A nanobody against a Shewanella antibiotic biosynthesis monooxygenase

The target, an antibiotic biosynthesis monooxygenase from Shewanella: MIAVIFEVVPTKEGKEEYLHVAAEMRQYLEGRKGLISIERFQSLTDDGKVLSLSFWDDMASITQWRNQMAHSIAEQTGIVPCLFNAYRIRVAEVVQDYSETVHEAAE

The starting nanobody: QVQLVESGGGMVQPGGSLRLSCAASGFTDNDFYMSWVRRAPGKGPEWVSTISEDGSSTSYADSVKGRFTISRDNAKNTLYLQMNSLKPEDTALYYCATIEVLIDPALQHWGQGTQVTVSS

Modelled complex:
């Protein structure tokens, strides 16, 4: 299982267009083979910072996604200025995966 | 900062050829897929061609397949589009782009475009 960790600071002018582009892209992600989940988070300490977190079966699934989306994005989003002031991408292997349901007092 | 600068556009007669270049700076081209996208007058953007980070995979729109060739030279951080057998329909502003879709589609960089005009 691969985690893709995307930290981004959208430009103020580009934030609405960023959300529009992201909404258009969602239709290609639903039911995508090898995508486990994707979610965006707002930083609690930096209003200008967003985290996009996705989990994938393997690197091959990510490569197929990149290959398939390269041409669709240009036609779907239009030609836009750079939407970011800063970004960072980390691709990491998940070495442990734990979850619990609150079933009874755990501690 | 990332910058993309297109060049090589101009006026050409039908059946002619042009070679477009895109000089990239501020990142490594090996990390991103690169694309050519064109915009004809009064129309929306049309995807033309895409090349993978190492150049091993290329793809083309049906309208240009067999006439256009995308390539890249990662040592020079330069993307190319060889355009042969040009038609009046190819008249457009041609943009170079980098597109990274690992998480969200919004990580894109675009050049200013170079004009290609095909007329008799």
């Amino acid at each position: 299982m691969i985690a893709v960790i995307f930290e981004v600071v959208p430009t103020k002018e580009g934030k609405e267009e960023y959300l529009h582009v992201a909404a258009e892209m969602r239709q290609y992600l639903e039911g995508r083979k090898g995508l486990i989940s994707i979610e965006r988070f707002q930083s609690l300490t930096d209003d200008g910072k967003v985290l996009s977190l996705s989990f994938w079966d393997d690197m091959a699934s990510i490569t197929q996604w990149r290959n398939q989306m390269a041409h669709s994005i240009a036609e779907q989003t239009g030609i836009v200025p750079c939407l970011f002031n800063a970004y960072r991408i980390r691709v990491a292997e998940v070495v442990q995966d734990y979850s619990e349901t609150v079933h009874e007092a755990a501690e | 900062q990332v910058q993309l600068v297109e060049s090589g556009g101009g006026m050409v007669q039908p059946g002619g050829s042009l070679r477009l270049s895109c000089a990239a700076s501020g990142f490594t081209d090996n990390d991103f897929y690169m694309s050519w996208v064109r915009r004809a007058p009064g129309k929306g953007p049309e995807w033309v061609s895409t090349i993978s980070e190492d150049g091993s995979s290329t793809s083309y729109a049906d309208s240009v397949k067999g006439r256009f060739t995308i390539s890249r030279d990662n040592a020079k951080n330069t993307l190319y589009l060889q355009m042969n057998s040009l038609k009046p329909e190819d008249t457009a502003l041609y943009y170079c782009a980098t597109i990274e879709v690992l998480i969200d589609p919004a990580l894109q960089h675009w050049g200013q475009g170079t004009q290609v005009t095909v007329s008799s």

Residues are numbered sequentially along each chain, not by an antibody scheme. All structures and outcomes here were predicted, and none was measured.

The site combined target helices, including the stretch from W65 to E75, strand residues such as F6, R40, Y87 and I89, and a loop running from T77 to F84. Much of it was hydrophobic, with R40 and R66 offering positive charges. The nanobody's CDR3 contacted both helices and strands, CDR1 and CDR2 lay near target R66, and the framework leaned against target H71, A74 and I79. Each step made an edit to the template, meaning the best design so far, and only an edit that ranked better was carried forward.

Step 1, L107F in CDR3, ranked about level with the template and was not kept. Leucine had rested against target F6, F84 and Y87, whereas phenylalanine engaged only F84. An aromatic ring seemed acceptable in this aromatic patch, but brought no net benefit in this pose.

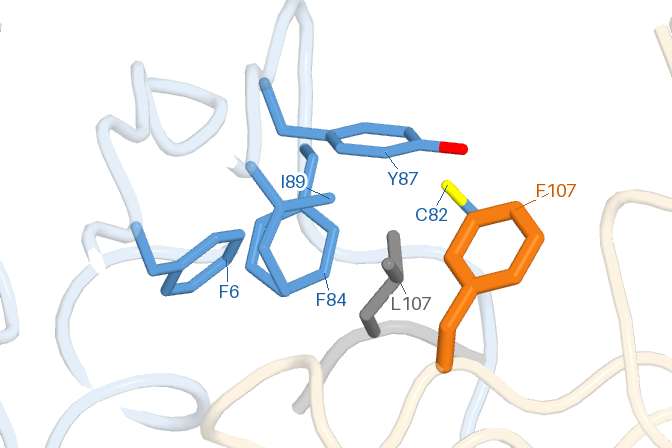
L107F near target F6, F84 and Y87, with the old side chain gray, the new one orange and target residues blue. In every panel, a dashed line is a polar contact in that particular model; the discussion ignores those that don't recur across predictions.

Step 2, L107E, scored below the template. Leucine's contacts with the target's rings gave way to a model with no reliable binding pose. A carboxylate is costly to take out of water, which may explain why this patch accepted phenylalanine more readily than glutamate.

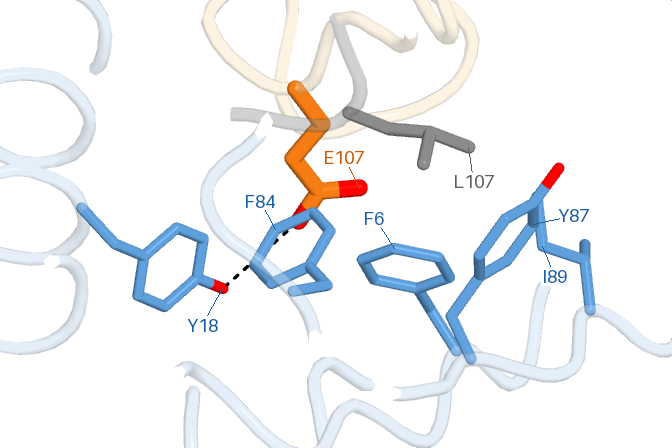
L107E beside target F6, Y18, F84, Y87 and I89.

In step 3, the CDR3 edit D104T ranked worse. Aspartate had made a salt bridge with target R40 and a hydrogen bond to Y18, and the threonine variant could not be placed with confidence. Threonine can hydrogen-bond but has no charge, so losing the ion pair was a likely cause.

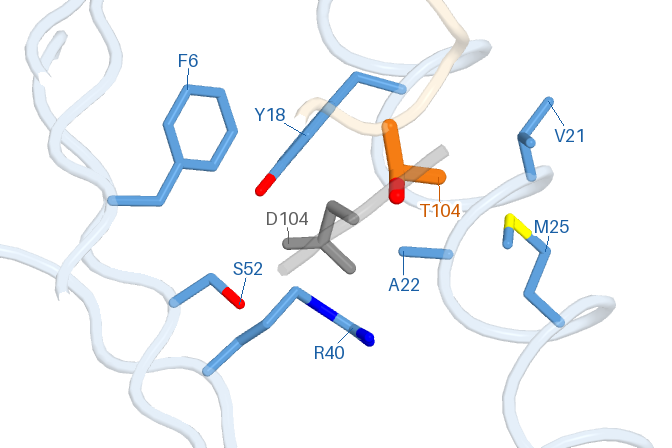
D104T with target Y18, R40 and neighboring residues.

Step 4, E100Y in CDR3, was predicted to bind more weakly. Glutamate had paired with target R66 and lain against I89, while tyrosine left the pose uncertain. A bulky, rigid ring may have fitted poorly there.

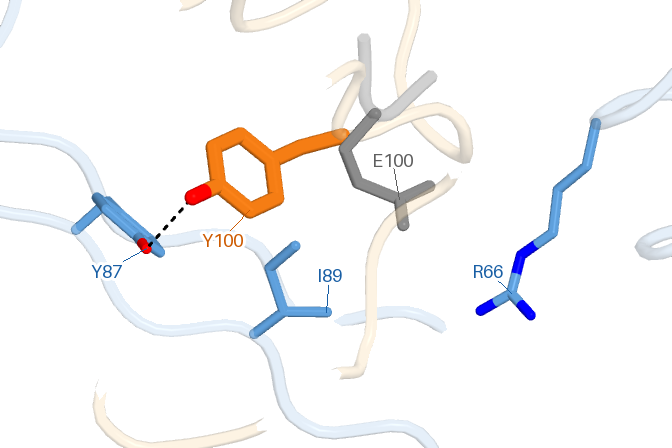
E100Y near target R66, Y87 and I89.

With E100R in step 5, the modelled interface improved, and this variant became the template. Glutamate's salt bridge to target R66 and contact with I89 disappeared, and arginine merely grazed Y87. The nanobody shifted, however. Binder D31 took up a salt bridge with target R66, binder Y33 reached target A70, and binder W47 met target A74. In exchange, binder Y33, V37 and P45 left target R66, A74 and I79, respectively. The benefit probably came from this rearrangement more than from arginine's own contact.

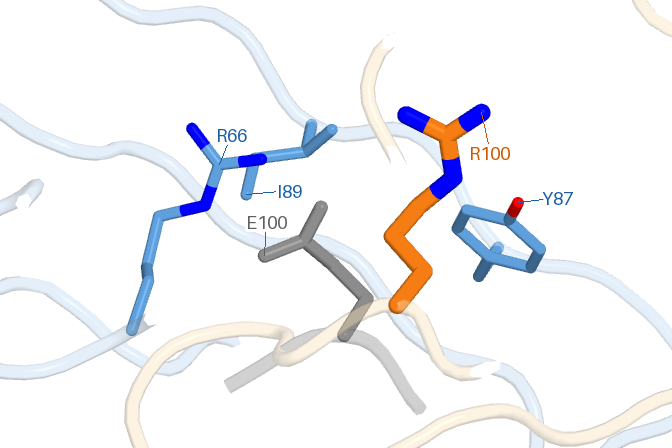
E100R with target R66, Y87 and I89.

Step 6 made L107F on the template carrying E100R, and it scored above that template and was kept. In the shifted pose, leucine had been touching only target Y87, while phenylalanine spanned C82, F84 and Y87. Next to it, binder Q108 gained a backbone-to-backbone hydrogen bond with target V80. An edit that had been neutral in step 1 thus helped here, presumably because the shift had left space for the larger ring to fill.

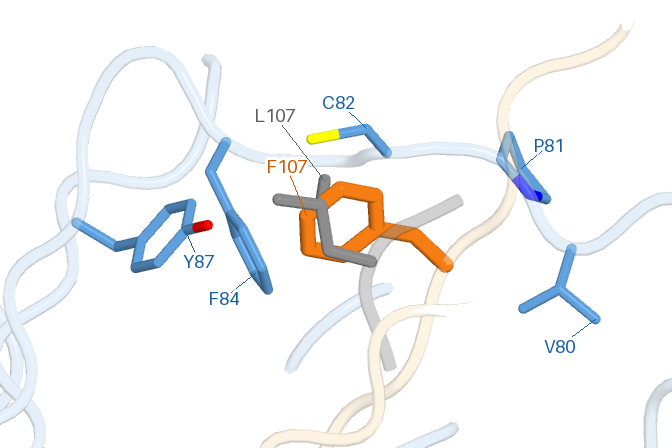
L107F beside target V80, P81, C82, F84 and Y87.

Step 7, L102F in CDR3, ranked far worse. Leucine had nestled against target F6 and Y87, and no dependable pose emerged with phenylalanine. Both side chains are hydrophobic, so shape was the likelier problem. Aromatic neighbors do not guarantee room for another ring.

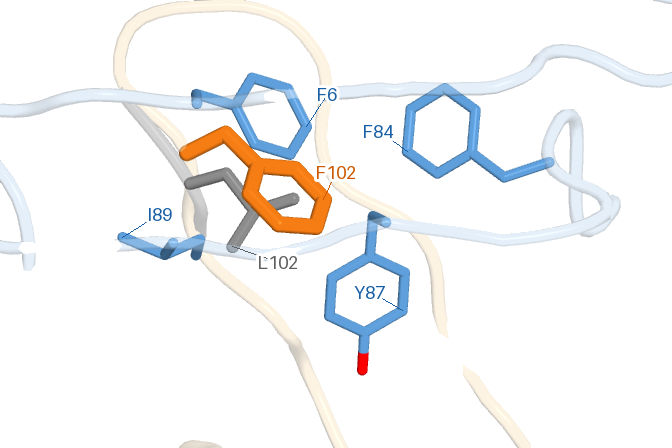
L102F among target F6, F84, Y87 and I89.

R100S, in step 8, was expected to be a much weaker binder. In this template arginine lay against target Y87 and hydrogen-bonded to it, whereas the serine variant had no convincing placement. Serine was probably too short to do the same. Given the glutamate and tyrosine results, arginine's combination of reach, flexibility and positive charge may have mattered.

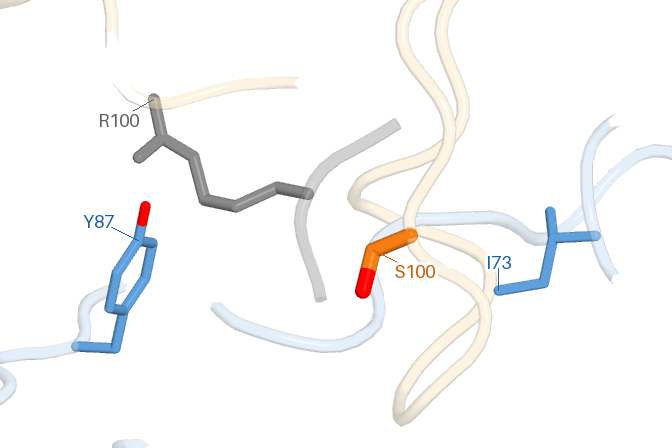
R100S laid onto the template's pose, with target I73 and Y87.

In step 9, D104L made the modelled interface deteriorate sharply. Aspartate had bridged to target R40, hydrogen-bonded to S52 and touched I38, and with leucine the pose became unreliable. Since polar threonine and hydrophobic leucine both lost ground, the negative charge facing target R40 appeared to be what counted.

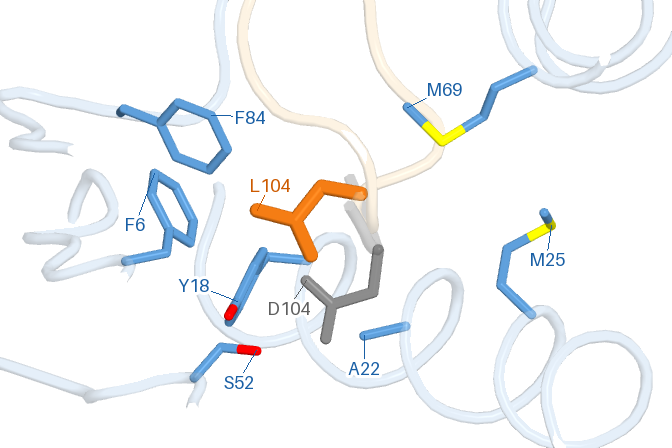
D104L near target F6, Y18, M25 and S52.

Step 10, Q108L in CDR3, scored far below the template. Glutamine had contacted target I73 and V80, bonding to the V80 backbone through both its own backbone and its side chain. The leucine variant did not settle into a trustworthy pose. Leucine has no side-chain amide, so it may have loosened the hold on this target loop.

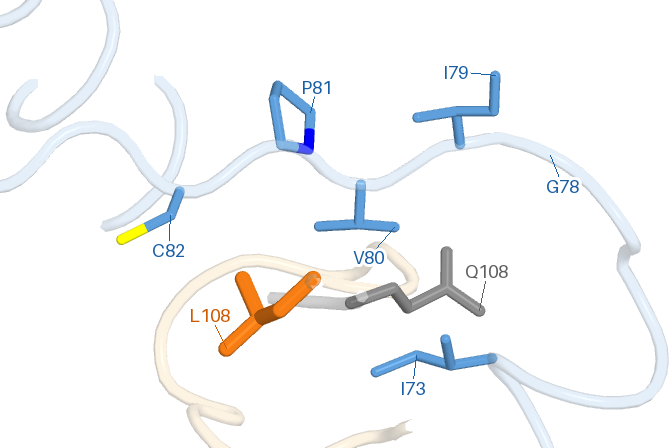
Q108L laid onto the template's pose, with target I73 and the loop from G78 to C82.

S35K in CDR1 was step 11, and it ranked much worse. Serine had only brushed target A74, while lysine reached the backbone of Q76 with a hydrogen bond. Binder T50 gained a bond to the target A74 backbone, and binder Y95 and P105 met target I79 and M25, respectively. But binder Y33 lost its hydrogen bond and packing with target N67, and binder W47 came off target A74. The long side chain seemed to have traded valuable contacts for less useful ones.

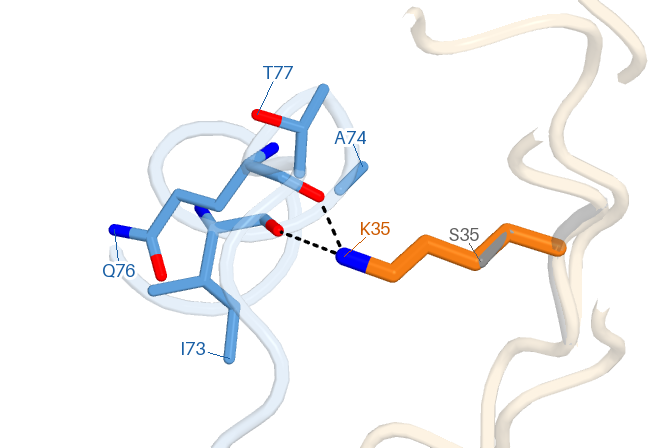
S35K with the old binder laid onto the new pose, near target I73, A74, Q76 and T77.

Step 12, V101M in CDR3, was predicted to bind far more weakly. Valine had sat against target R66, M69 and A70, and methionine left the binding geometry in doubt. A compact, branched side chain probably suited this close approach to the helix better than a long one.

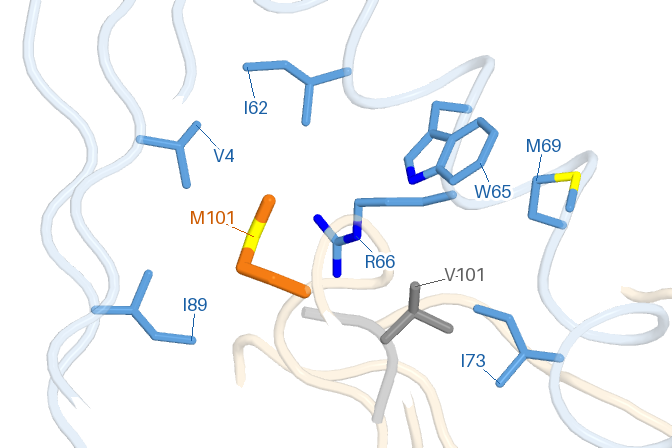
V101M near target W65, R66, M69 and I73.

In step 13, the CDR1 edit Y33L scored far below the template. Tyrosine had covered target N67 and A70 and hydrogen-bonded to N67, whereas leucine yielded no credible pose. This partly polar patch appeared to suit a ring with a hydroxyl, and leucine offers neither.

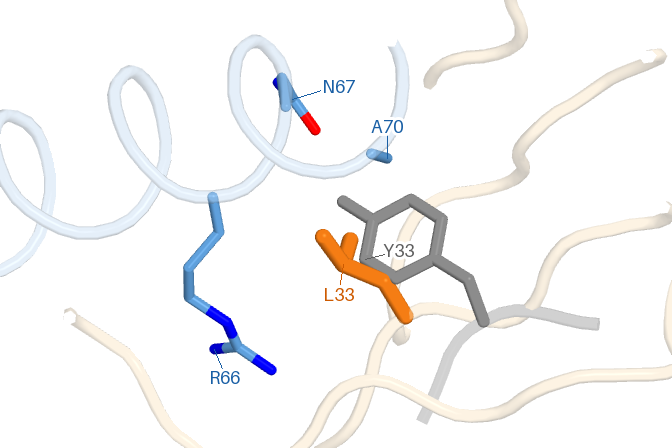
Y33L beside target R66, N67 and A70.

Step 14, F107M, ranked worse. Methionine touched the same target residues as phenylalanine, namely C82, F84 and Y87. Elsewhere, binder Q108 lost its backbone-to-backbone bond with target V80, and binder E53 lost its salt bridge with target R66. That backbone bond had arrived with phenylalanine and now left with it, suggesting that in this pose the rigid ring helped position its neighbor.

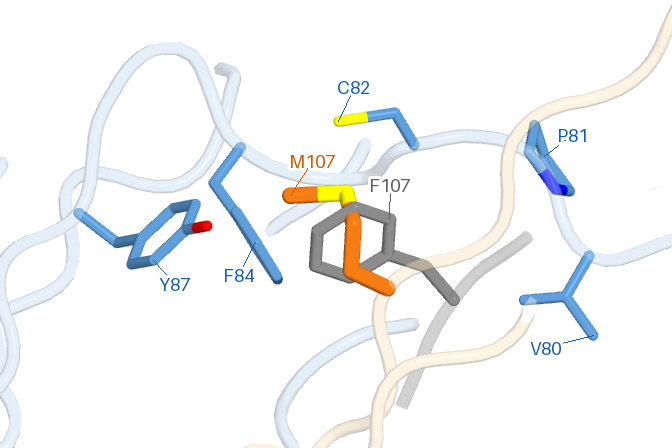
F107M with target V80, P81, C82, F84 and Y87.

The modelled interface deteriorated greatly in step 15, with A106M in CDR3. Alanine had been in faint contact with target M25, I73, V80 and P81, and the methionine variant could not be positioned reliably. Those light contacts may have marked the walls of a space too small for a longer side chain.

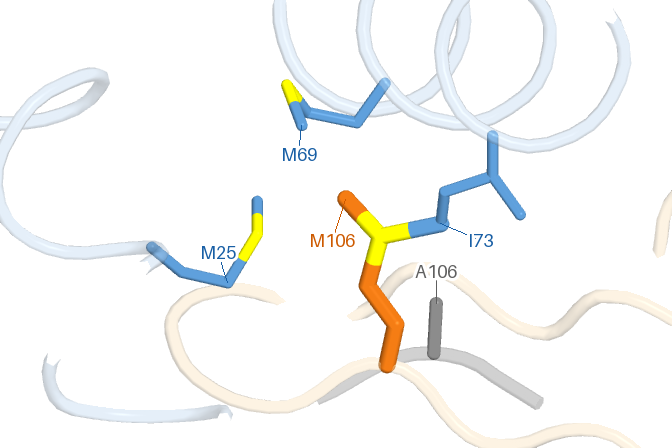
A106M near target M25, M69 and I73.

Step 16, Q108R, was expected to be a far weaker binder. Glutamine's packing against target I73 and V80 and its bonds to the V80 backbone were replaced by an uncertain pose. Arginine can donate hydrogen bonds, but is longer and charged. Together with Q108L, this suggested a need for a neutral polar group at glutamine's reach.

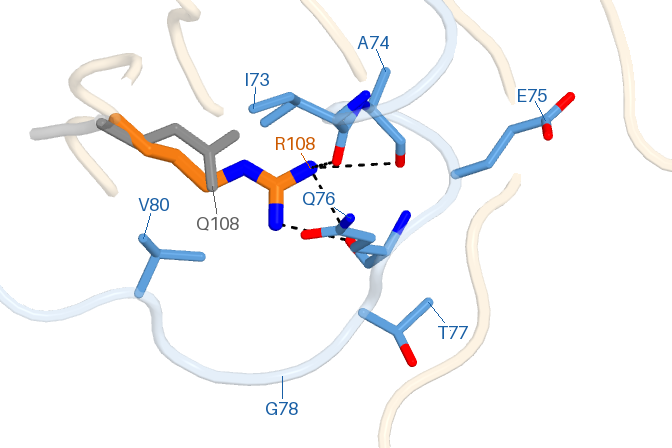
Q108R alongside target I73 through G78, and V80.

S35D, in step 17, ranked far worse. Where serine had skimmed target A74, aspartate gave no well-defined pose. Both charges had now fared badly here, so the position probably favored a small, neutral residue.

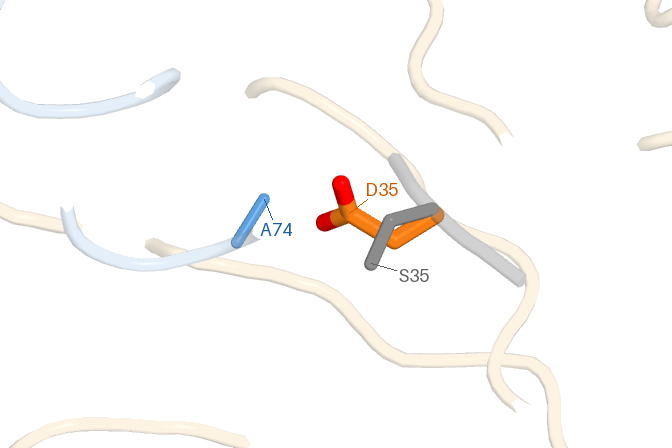
S35D laid onto the template's pose, beside target A74.

Step 18, E53P in CDR2, was predicted to bind much more tightly and became the template. Glutamate had formed a salt bridge with target R66, which proline scarcely reached. Binder Y33, however, gained contact with target R66 and a hydrogen bond to the N67 backbone, and binder W47 gained contact with target H71. Binder D104 lost its bond to target S52, and binder W110 left target I79. Proline restricts the backbone and may have shaped CDR2 so that nearby residues sat better on the helix, while binder D31 still paired with target R66. The contacts alone did not explain so large a gain.

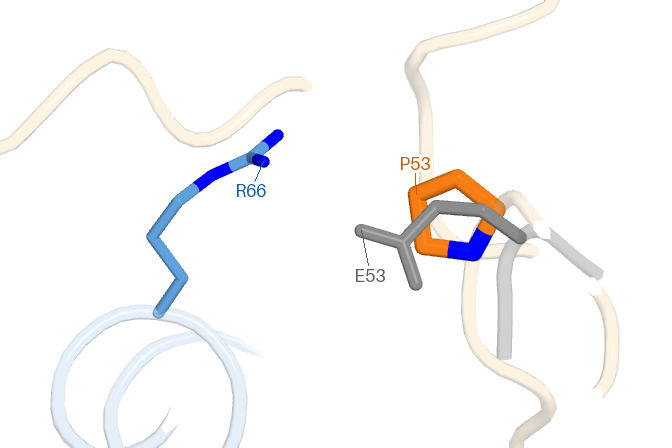
E53P next to target R66.

Step 19, A106T, scored below the template. Alanine had lightly touched target M69, I73, V80 and P81, while threonine pressed against I73. Firmer contact brought no advantage, and as with methionine, the added bulk may have disturbed the seating of CDR3.

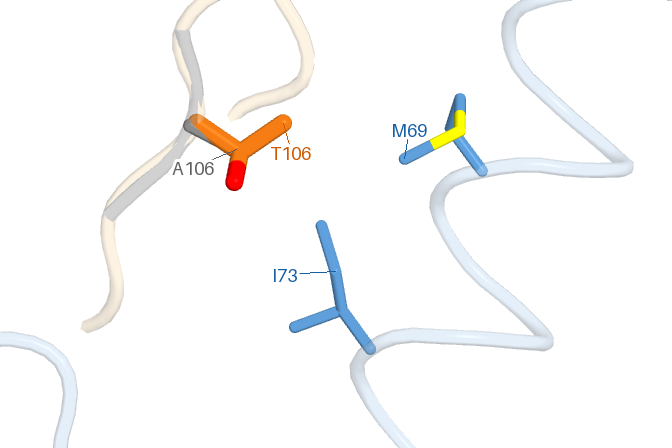
A106T beside target M69 and I73.

The best design overall carried E53P + E100R + L107F. It ranked far better than the start, and its interface was predicted with moderate confidence.

Its sequence: QVQLVESGGGMVQPGGSLRLSCAASGFTDNDFYMSWVRRAPGKGPEWVSTISPDGSSTSYADSVKGRFTISRDNAKNTLYLQMNSLKPEDTALYYCATIRVLIDPAFQHWGQGTQVTVSS

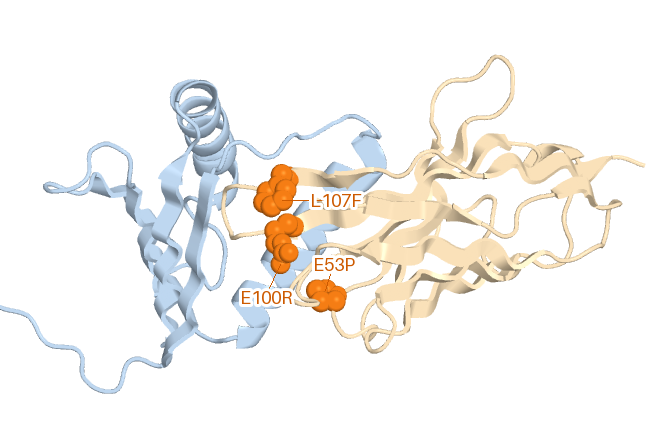
The whole final complex, with the target pale blue, the binder pale orange and binder P53, R100 and F107 as orange spheres.

For this target, the predictions favored a CDR3 with closely fitted hydrophobic side chains and well-placed polar anchors. Binder L102 and F107 met the target's aromatic patch around F84 and Y87, and compact binder V101 lay against the helix. Binder I103, against target V4, W56 and W65, and binder P105, against target F6, Y18 and F84, extended this surface, though neither was varied. The favored anchors were a negative charge at binder 104 for target R40, glutamine at 108 for the target V80 backbone, and arginine at 100 beside target Y87.

Outside CDR3, the models preferred tyrosine at binder 33 against target N67 and proline at binder 53, with the unvaried D31 and W47 also holding the target helix. They disfavored charge at binder 35, glutamate at 107, extra bulk at 101, 102 or 106, and loss of the polar anchors. They also rewarded the fit of the whole interface over any one contact, since a salt bridge could be worth giving up and a neutral edit could become useful once the pose had moved.